Tuning a nanobody against SecB

The target is SecB from Bacteroidota, annotated as a preprotein translocase subunit, and the sequence here may be just one domain of it. The binding site spans a strand, a nearby helix and a stretch of loop.

Target sequence: MSSKKEENIEFQLINIEILESEIKAPTEPLINNIVFSFDIALEQRFNVEQELIFVICDITVFPQANPEQKLGKYRSNCIFKVNNLNKYITDNKKVNLSDNFIVTINSVALSTTRGLMFSLFKGTFLQRAILPLLDPSQYKKERNKQKPYML

Starting nanobody: QVQLVESGGGLVQAGGSLRLSCAASERTSIPYNMGWFRQAPGKEREFVAAINMLFLGTDYADSVKGRFTISRDNNKNTISLQMNSLKPEDTAVYYCAAANSPLDASVPEYYRHWGQGTQVTVSS

Predicted complex (target, then binder):
Amino acid sequence: MSSKKEENIEFQLINIEILESEIKAPTEPLINNIVFSFDIALEQRFNVEQELIFVICDITVFPQANPEQKLGKYRSNCIFKVNNLNKYITDNKKVNLSDNFIVTINSVALSTTRGLMFSLFKGTFLQRAILPLLDPSQYKKERNKQKPYML
Amino acid sequence: QVQLVESGGGLVQAGGSLRLSCAASERTSIPYNMGWFRQAPGKEREFVAAINMLFLGTDYADSVKGRFTISRDNNKNTISLQMNSLKPEDTAVYYCAAANSPLDASVPEYYRHWGQGTQVTVSS
């Protein structure tokens, strides 16, 4: 039963595109106990006529000790069909989607991208560079720290 | 390149309230974390509050917990800081910042983009 204060948004992940993937050879040999870090950004785009939301994940991988040395890049596009998307777009082209829905599609997109990056990096020097799990509740308890991965 | 613009600073009596806002110039890219830092004269810059822009989790410095609330505007890469029960020791320049790093949101070195700051003065 839907909540009496919220409408259920019907949606489905209908496609996944790989927009960019890159592994760059390091300029110097990587140390045995290297720690990888990630830059994470999202971009959201809408096509109201086709009832689509695009969640683009933009991930850069680098050594924690040398952030200027970018070792990998992954840019994915998760495409969601959202039934009656026009209902959530105002006359001023503003999006009126709930926080819970936005968090859900961002979580799906990041989880999907984690799996795509794992597949790309397997058998390479980046194979242990796994995009970490980011639970909002655990995030608060741990003061937003992530444990780095080691080779 | 992202530019951050703060607003809402000013002079207020102790016990009063202020609401700071910060807007990002680039509206298509959502940074991983946004936060507020402050610096009083002669002191080091200190963490105030942060929000994860993707998952909406928040973190606060112990000195402001229960008095300050960080929030995000769903339609914009905009954050706000509601400051209640203000004390003279809250007097500082408040800076908005953005980071793509998922590392500790309380560490200013992980933030690559900073606003110019807005003065908050709390008189006794």
């Amino acid at each position: 039963m839907s909540s009496k204060k919220e409408e259920n948004i019907e949606f489905q992940l209908i496609n996944i595109e790989i927009l960019e993937s890159e592994i760059k050879a390091p300029t110097e040999p990587l140390i045995n106990n290297i720690v990888f870090s990630f830059d994470i950004a999202l971009e959201q785009r809408f096509n109201v006529e086709q009832e689509l939301i695009f969640v683009i994940c933009d991930i850069t991988v680098f050594p924690q000790a040398n952030p200027e040395q970018k070792l990998g890049k992954y840019r994915s596009n998760c495409i969601f069909k959202v039934n009656n998307l026009n209902k959530y777009i105002t006359d001023n082209k503003k999006v009126n989607l709930s926080d819970n829905f936005i968090v859900t599609i961002n979580s799906v997109a990041l989880s999907t991208t984690r799996g795509l990056m794992f597949s790309l990096f397997k058998g390479t020097f980046l194979q242990r560079a796994i995009l970490p799990l980011l639970d909002p509740s655990q995030y608060k308890k741990e003061r937003n720290k992530q444990k780095p991965y080691m080779l | 390149q992202v530019q951050l613009v703060e607003s809402g600073g000013g002079l207020v009596q102790a016990g009063g309230s202020l609401r700071l806002s910060c807007a990002a110039s680039e509206r298509t890219s959502i940074p991983y974390n946004m936060g507020w830092f402050r610096q009083a004269p002669g002191k080091e810059r200190e963490f105030v509050a942060a929000i994860n822009m993707l998952f909406l989790g928040t973190d606060y410095a112990d000195s402001v917990k229960g008095r300050f609330t960080i929030s995000r505007d769903n339609n914009k890469n905009t954050i706000s800081l509601q400051m209640n029960s203000l004390k003279p020791e809250d007097t500082a320049v408040y800076y908005c910042a953005a980071a793509n790093s998922p590392l500790d949101a309380s560490v200013p070195e992980y933030y690559r983009h900073w606003g110019q700051g807005t003065q908050v003065t709390v008189s006794s």

The structures here, like every effect on binding, come from computation rather than experiment. Numbering is sequential along each chain, with no antibody scheme. Each mutant is compared with the parent, the best design so far, and its mutations carry forward only if it ranks higher. Mutations are always in the nanobody.

In CDR3, Arg112 forms a salt bridge with the target's Asp39. Is arginine 112 to isoleucine a gain, a loss or a wash? A predicted loss. Isoleucine finds no lasting contact, and losing the charge pair is the likely cost.

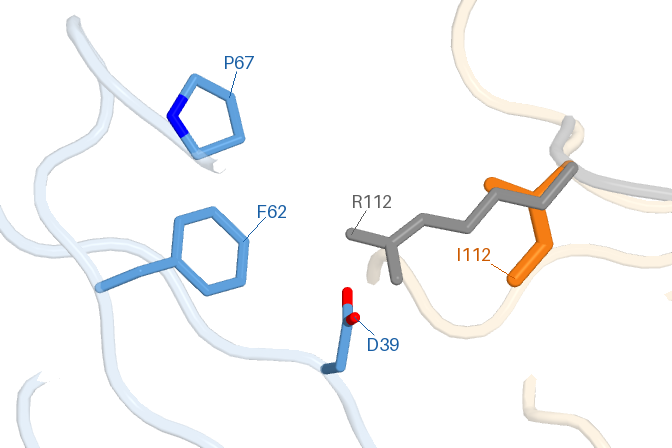
Arginine 112 to isoleucine near the target's Asp39, with the old side chain gray, the new one orange and target residues blue. Dashes in these pictures mark polar contacts in a single prediction; the discussion ignores those that don't recur across predictions.

What do isoleucine 30 to asparagine, aspartate 59 to glutamine and asparagine 100 to glutamate together do to binding? Ile30 (CDR1) and Asn100 (CDR3) make backbone hydrogen bonds to the target's Leu42 and Ile40, while Asp59 (CDR2) grazes its Arg143. Predicted binding falls sharply, and no reliable pose emerges. Glutamate may clash with the target's Asp39, but the blame can't be divided.

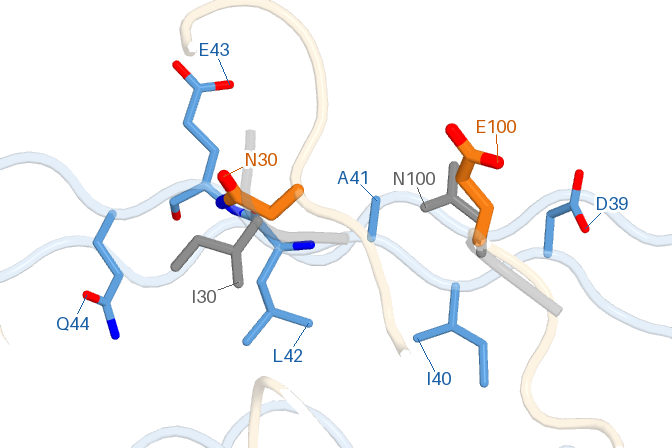
Asparagine 100 to glutamate and isoleucine 30 to asparagine, laid onto the parent's pose beside target residues Asp39 to Gln44.

Asn100 also rests against the target's Asp39 and Ile40. Does asparagine 100 to methionine alone damage binding? It does, in the model. Methionine keeps the backbone bond and lies against Asp39 and Ala41, so the contacts offer no clear explanation.

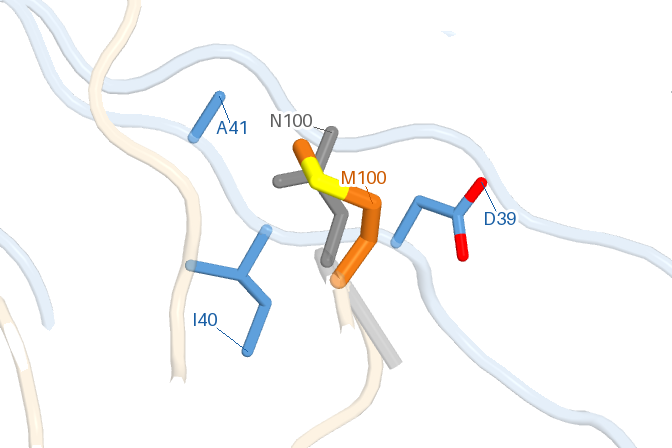
Asparagine 100 to methionine beside the target's Asp39, Ile40 and Ala41.

Gly57 in CDR2 only brushes the target's Tyr139. Glycine 57 to tyrosine: gain, loss or wash? A predicted wash, so the parent stays. The ring lies along target residues Asp135 to Ser137 and hydrogen-bonds to the Asp135 backbone, but contacts lost by the nanobody's Thr28 and Phe55 may offset that.

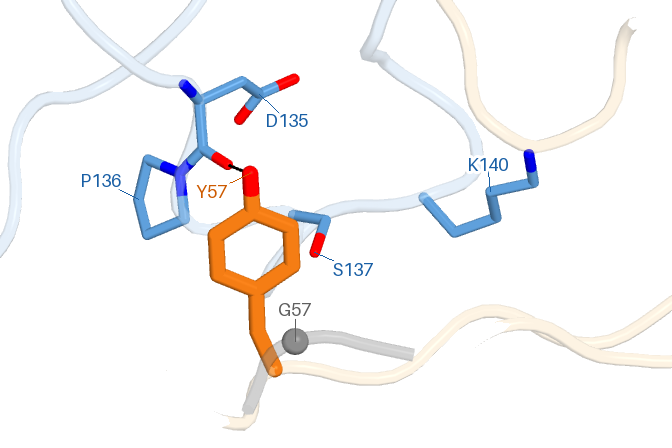
Glycine 57 to tyrosine with the target's Asp135, Pro136 and Ser137.

How about aspartate 59 to valine, asparagine 100 to methionine and leucine 103 to aspartate? Asp59 skims the target's Arg143, Asn100 holds its strand, and Leu103 in CDR3 has no regular partner. Predicted binding improves, and this mutant becomes the parent. Val59 meets the target's Gln138, Asp103 grazes it, and Met100 keeps the backbone bond. The nanobody's Thr58 and Ala105 also gain backbone bonds to the target loop. Since methionine alone hurt, the benefit probably depends on one or both of the other mutations.

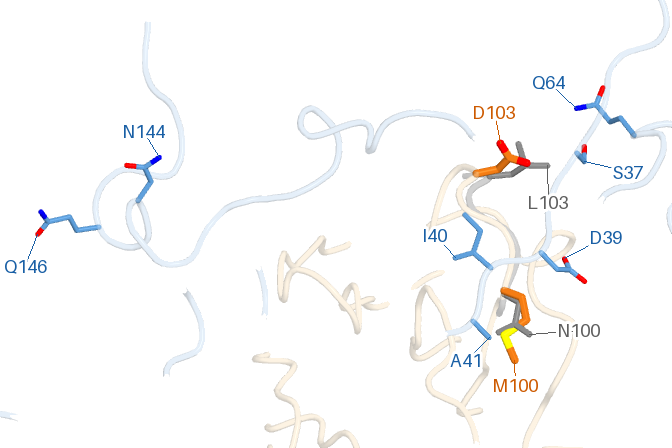
Asparagine 100 to methionine and leucine 103 to aspartate, with target residues including Asp39, Ile40 and Ala41.

Pro102 in CDR3 now sits against the target's Ile40 and Pro132. Does proline 102 to tryptophan hurt? Badly, by prediction, leaving no dependable pose. The large ring probably doesn't fit, and CDR3 may also miss proline's rigidity.

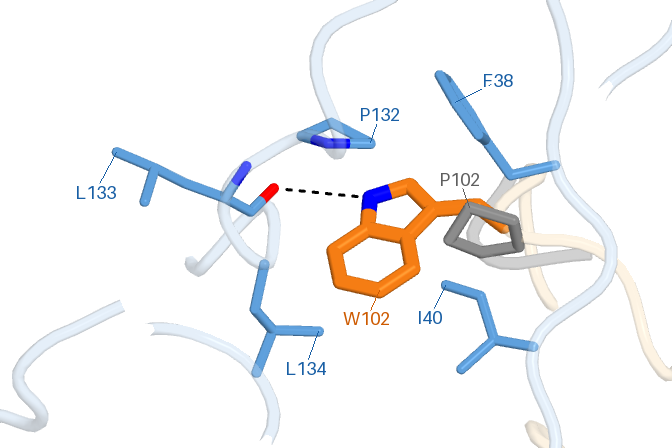
Proline 102 to tryptophan near the target's Ile40, Pro132 and Leu134.

The backbone of Ala105 in CDR3 hydrogen-bonds to the target's Gln138. Is alanine 105 to histidine a gain, a loss or a wash? A large predicted loss. Histidine touches Gln138 and Tyr139, but the hydrogen bond is gone, suggesting that extra bulk prevents a close approach.

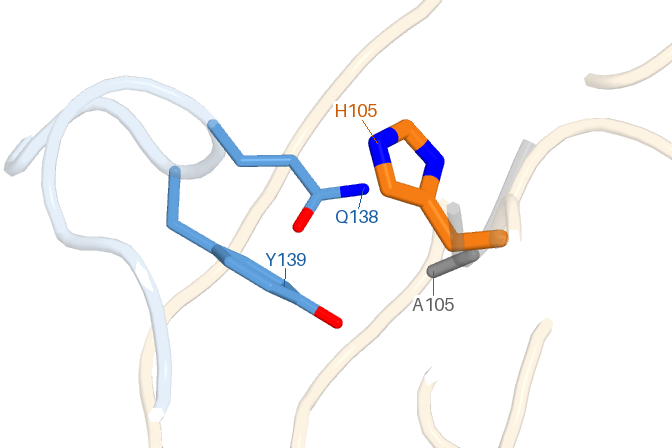
Alanine 105 to histidine beside the target's Gln138 and Tyr139.

Arg112 still pairs with the target's Asp39. What does arginine 112 to lysine do? Essentially nothing to predicted binding, so arginine stays. Lysine keeps the salt bridge, which, given the isoleucine result, suggests that the positive charge is what counts.

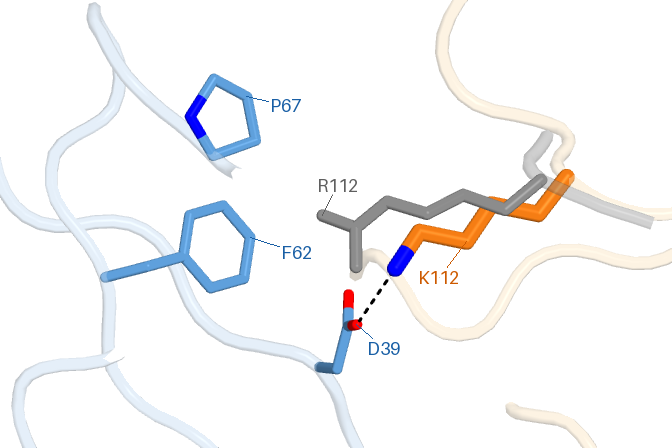
Arginine 112 to lysine near the target's Asp39, Phe62 and Pro67.

Gly57 remains in faint contact with the target's Tyr139. Does glycine 57 to tyrosine damage binding in the current parent? It doesn't; predicted binding improves, and the mutation is kept. This time the ring nestles against the target's Leu134, Tyr139 and Arg143, hydrogen-bonding to the last, although Thr58 and Ala105 lose their backbone bonds. The earlier trio of mutations apparently lets tyrosine find a better seat.

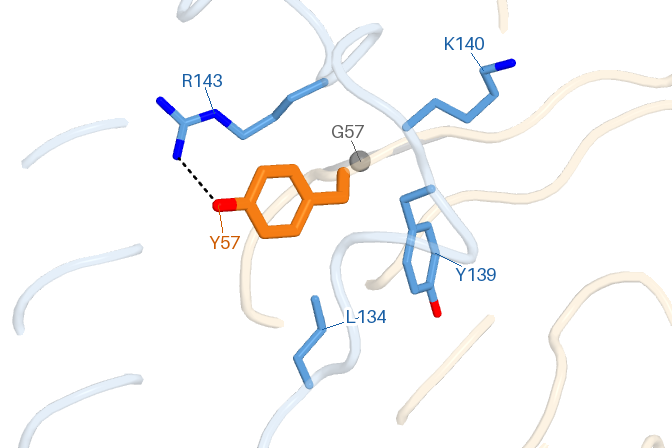
Glycine 57 to tyrosine among the target's Leu134, Tyr139, Lys140 and Arg143.

Ile30 lies against the target's Leu42 and Gln44, with a backbone bond to Leu42. Isoleucine 30 to tyrosine: gain, loss or wash? The model says loss. Tyrosine keeps that bond and adds one to the target's Asn106, but gives up Gln44, while Met100 loses its packing on the target's Ile40. The smaller isoleucine may simply fit the strand better.

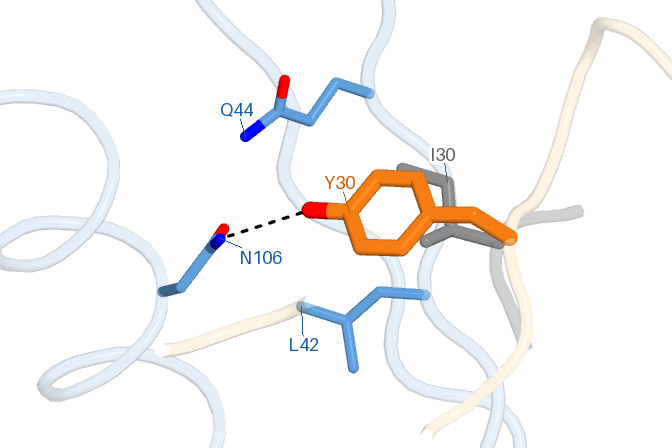
Isoleucine 30 to tyrosine with the target's Leu42, Gln44 and Asn106.

What comes of combining isoleucine 51 to tyrosine, tyrosine 57 to phenylalanine and methionine 100 to valine? Ile51 in CDR2 has no stable target contact, Tyr57 engages the target loop, and Met100 lies along target residues Asp39 to Ala41. Predicted binding weakens and the pose moves. Tyr51 finds no partner, Phe57 retains only Tyr139, and Val100 loses the backbone bond to Ile40. Either loss could matter, but neither is isolated.

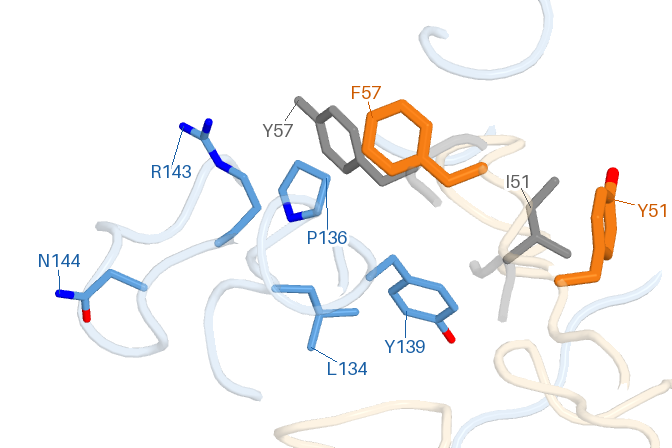
Tyrosine 57 to phenylalanine and isoleucine 51 to tyrosine, with the target's Leu134, Tyr139 and Arg143.

Tyr32 in CDR1 leans on the target's Ile40. Does tyrosine 32 to methionine harm binding? It does; predicted binding suffers. Methionine keeps Ile40 and reaches the target's Leu134, which the nanobody's Asn52 lets go. The contacts leave the drop unexplained, though a rigid ring may support the site better.

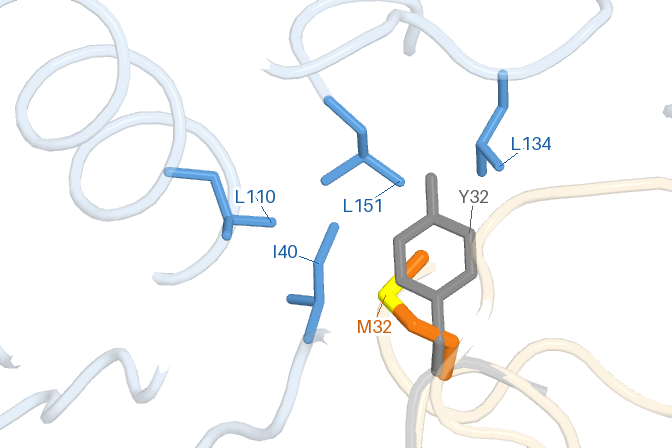
Tyrosine 32 to methionine among the target's Ile40, Leu110, Leu134 and Leu151.

Ala105 now rests on the target's Tyr139. Is alanine 105 to asparagine a gain, a loss or a wash? A heavy predicted loss. Asparagine has no settled contact, the pose changes, and the nanobody's Asn33 and Asn52 both release Tyr139. As with histidine, there seems to be too little room.

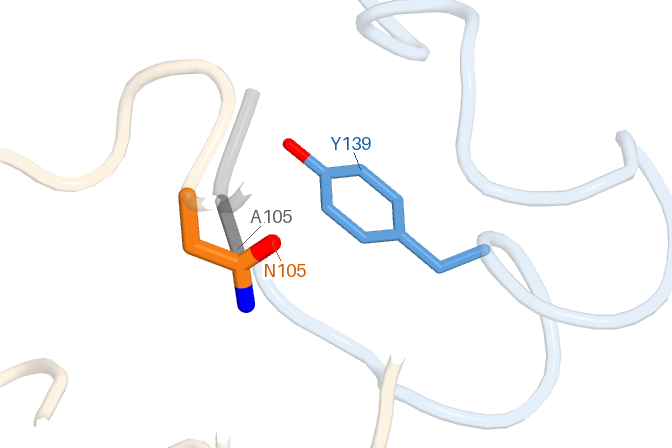
Alanine 105 to asparagine beside the target's Tyr139.

Ser101 in CDR3 lightly touches the target's Phe38 and Asp39. How does serine 101 to aspartate affect binding? It severely impairs it in the model. The new carboxylate sits close to Asp39, and the two negative charges probably repel.

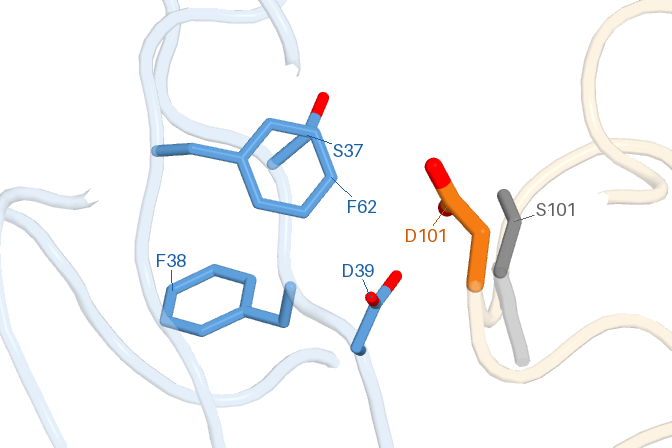
Serine 101 to aspartate near the target's Phe38 and Asp39.

Back at Ala105, against the target's Tyr139, does alanine 105 to glutamate do damage? Yes, predicted binding declines. Glutamate finds no steady partner, the nanobody shifts, and its Asn33 and Asn52 again lose Tyr139. With replacements of such different chemistry all faring worse, size is the likely common problem.

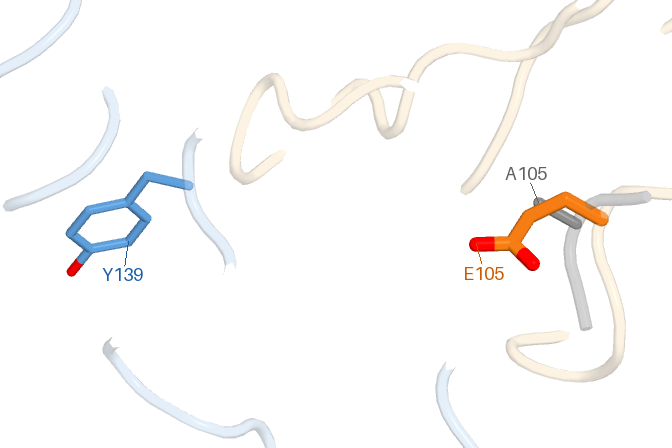
Alanine 105 to glutamate beside the target's Tyr139.

Val59 also touches the target's Tyr139. Valine 59 to arginine: gain, loss or wash? A computed wash, and valine stays. Arginine makes the same contact, presumably through its carbon chain, so this position seems fairly tolerant.

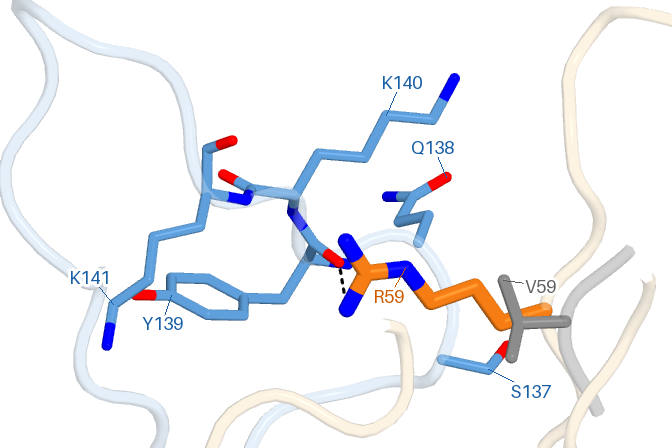
Valine 59 to arginine along target residues Ser137 to Lys141.

Leu56 in CDR2 contacts Asp99 and Val103 on the target's helix. What does leucine 56 to phenylalanine do? It improves predicted binding and is kept. The ring holds both contacts and adds the target's Ile102, probably covering more of the helix's hydrophobic face.

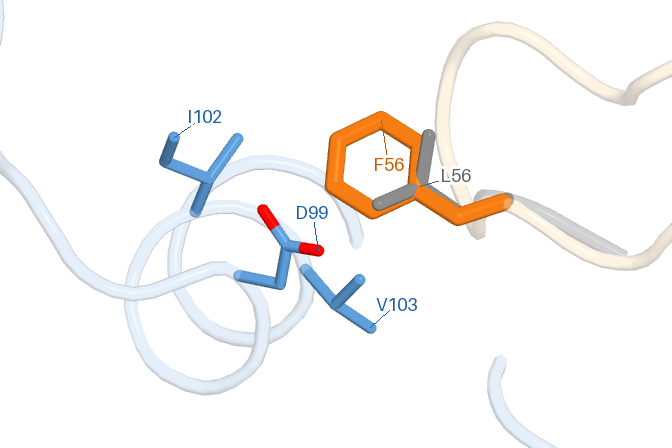
Leucine 56 to phenylalanine against the target's Asp99, Ile102 and Val103.

That mutant is the best design overall, carrying Phe56, Tyr57, Val59, Met100 and Asp103. It is predicted to bind far better than the starting nanobody, with a confidently modelled interface.

Final nanobody: QVQLVESGGGLVQAGGSLRLSCAASERTSIPYNMGWFRQAPGKEREFVAAINMLFFYTVYADSVKGRFTISRDNNKNTISLQMNSLKPEDTAVYYCAAAMSPDDASVPEYYRHWGQGTQVTVSS

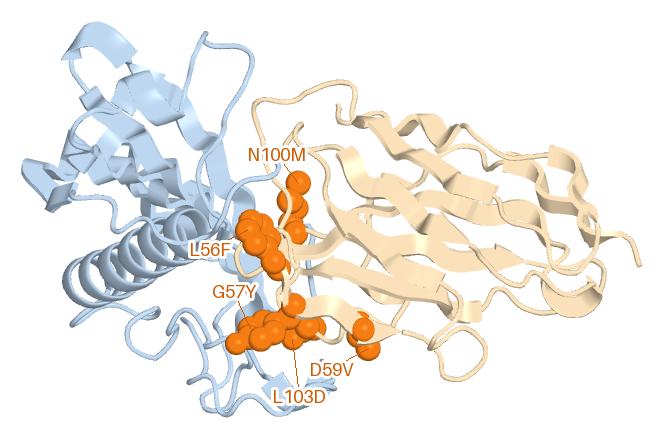
The final complex, with the target pale blue, the nanobody pale orange and the side chains that differ from the start as orange spheres.

So what does this target want? Along its strand, the predictions favor backbone hydrogen bonds from nanobody positions 30 and 100 to Leu42 and Ile40, with isoleucine at 30, tyrosine at 32 and proline at 102 packing alongside. They favor arginine or lysine at 112 to pair with the target's Asp39. On the helix they favor a hydrophobic CDR2, with Phe56 joining Leu54 and Phe55, neither of which was varied. Around the target's Tyr139 they favor tyrosine at 57 and a small alanine at 105, while 59 takes valine or arginine.

The predictions argue against negative charge near the target's Asp39, especially at nanobody position 101, against bulky rings at 30 and 102, and against enlarging 105. They also favor judging mutations in context: Tyr57 helps only once Val59, Met100 and Asp103 are present, and Met100 on its own is a setback.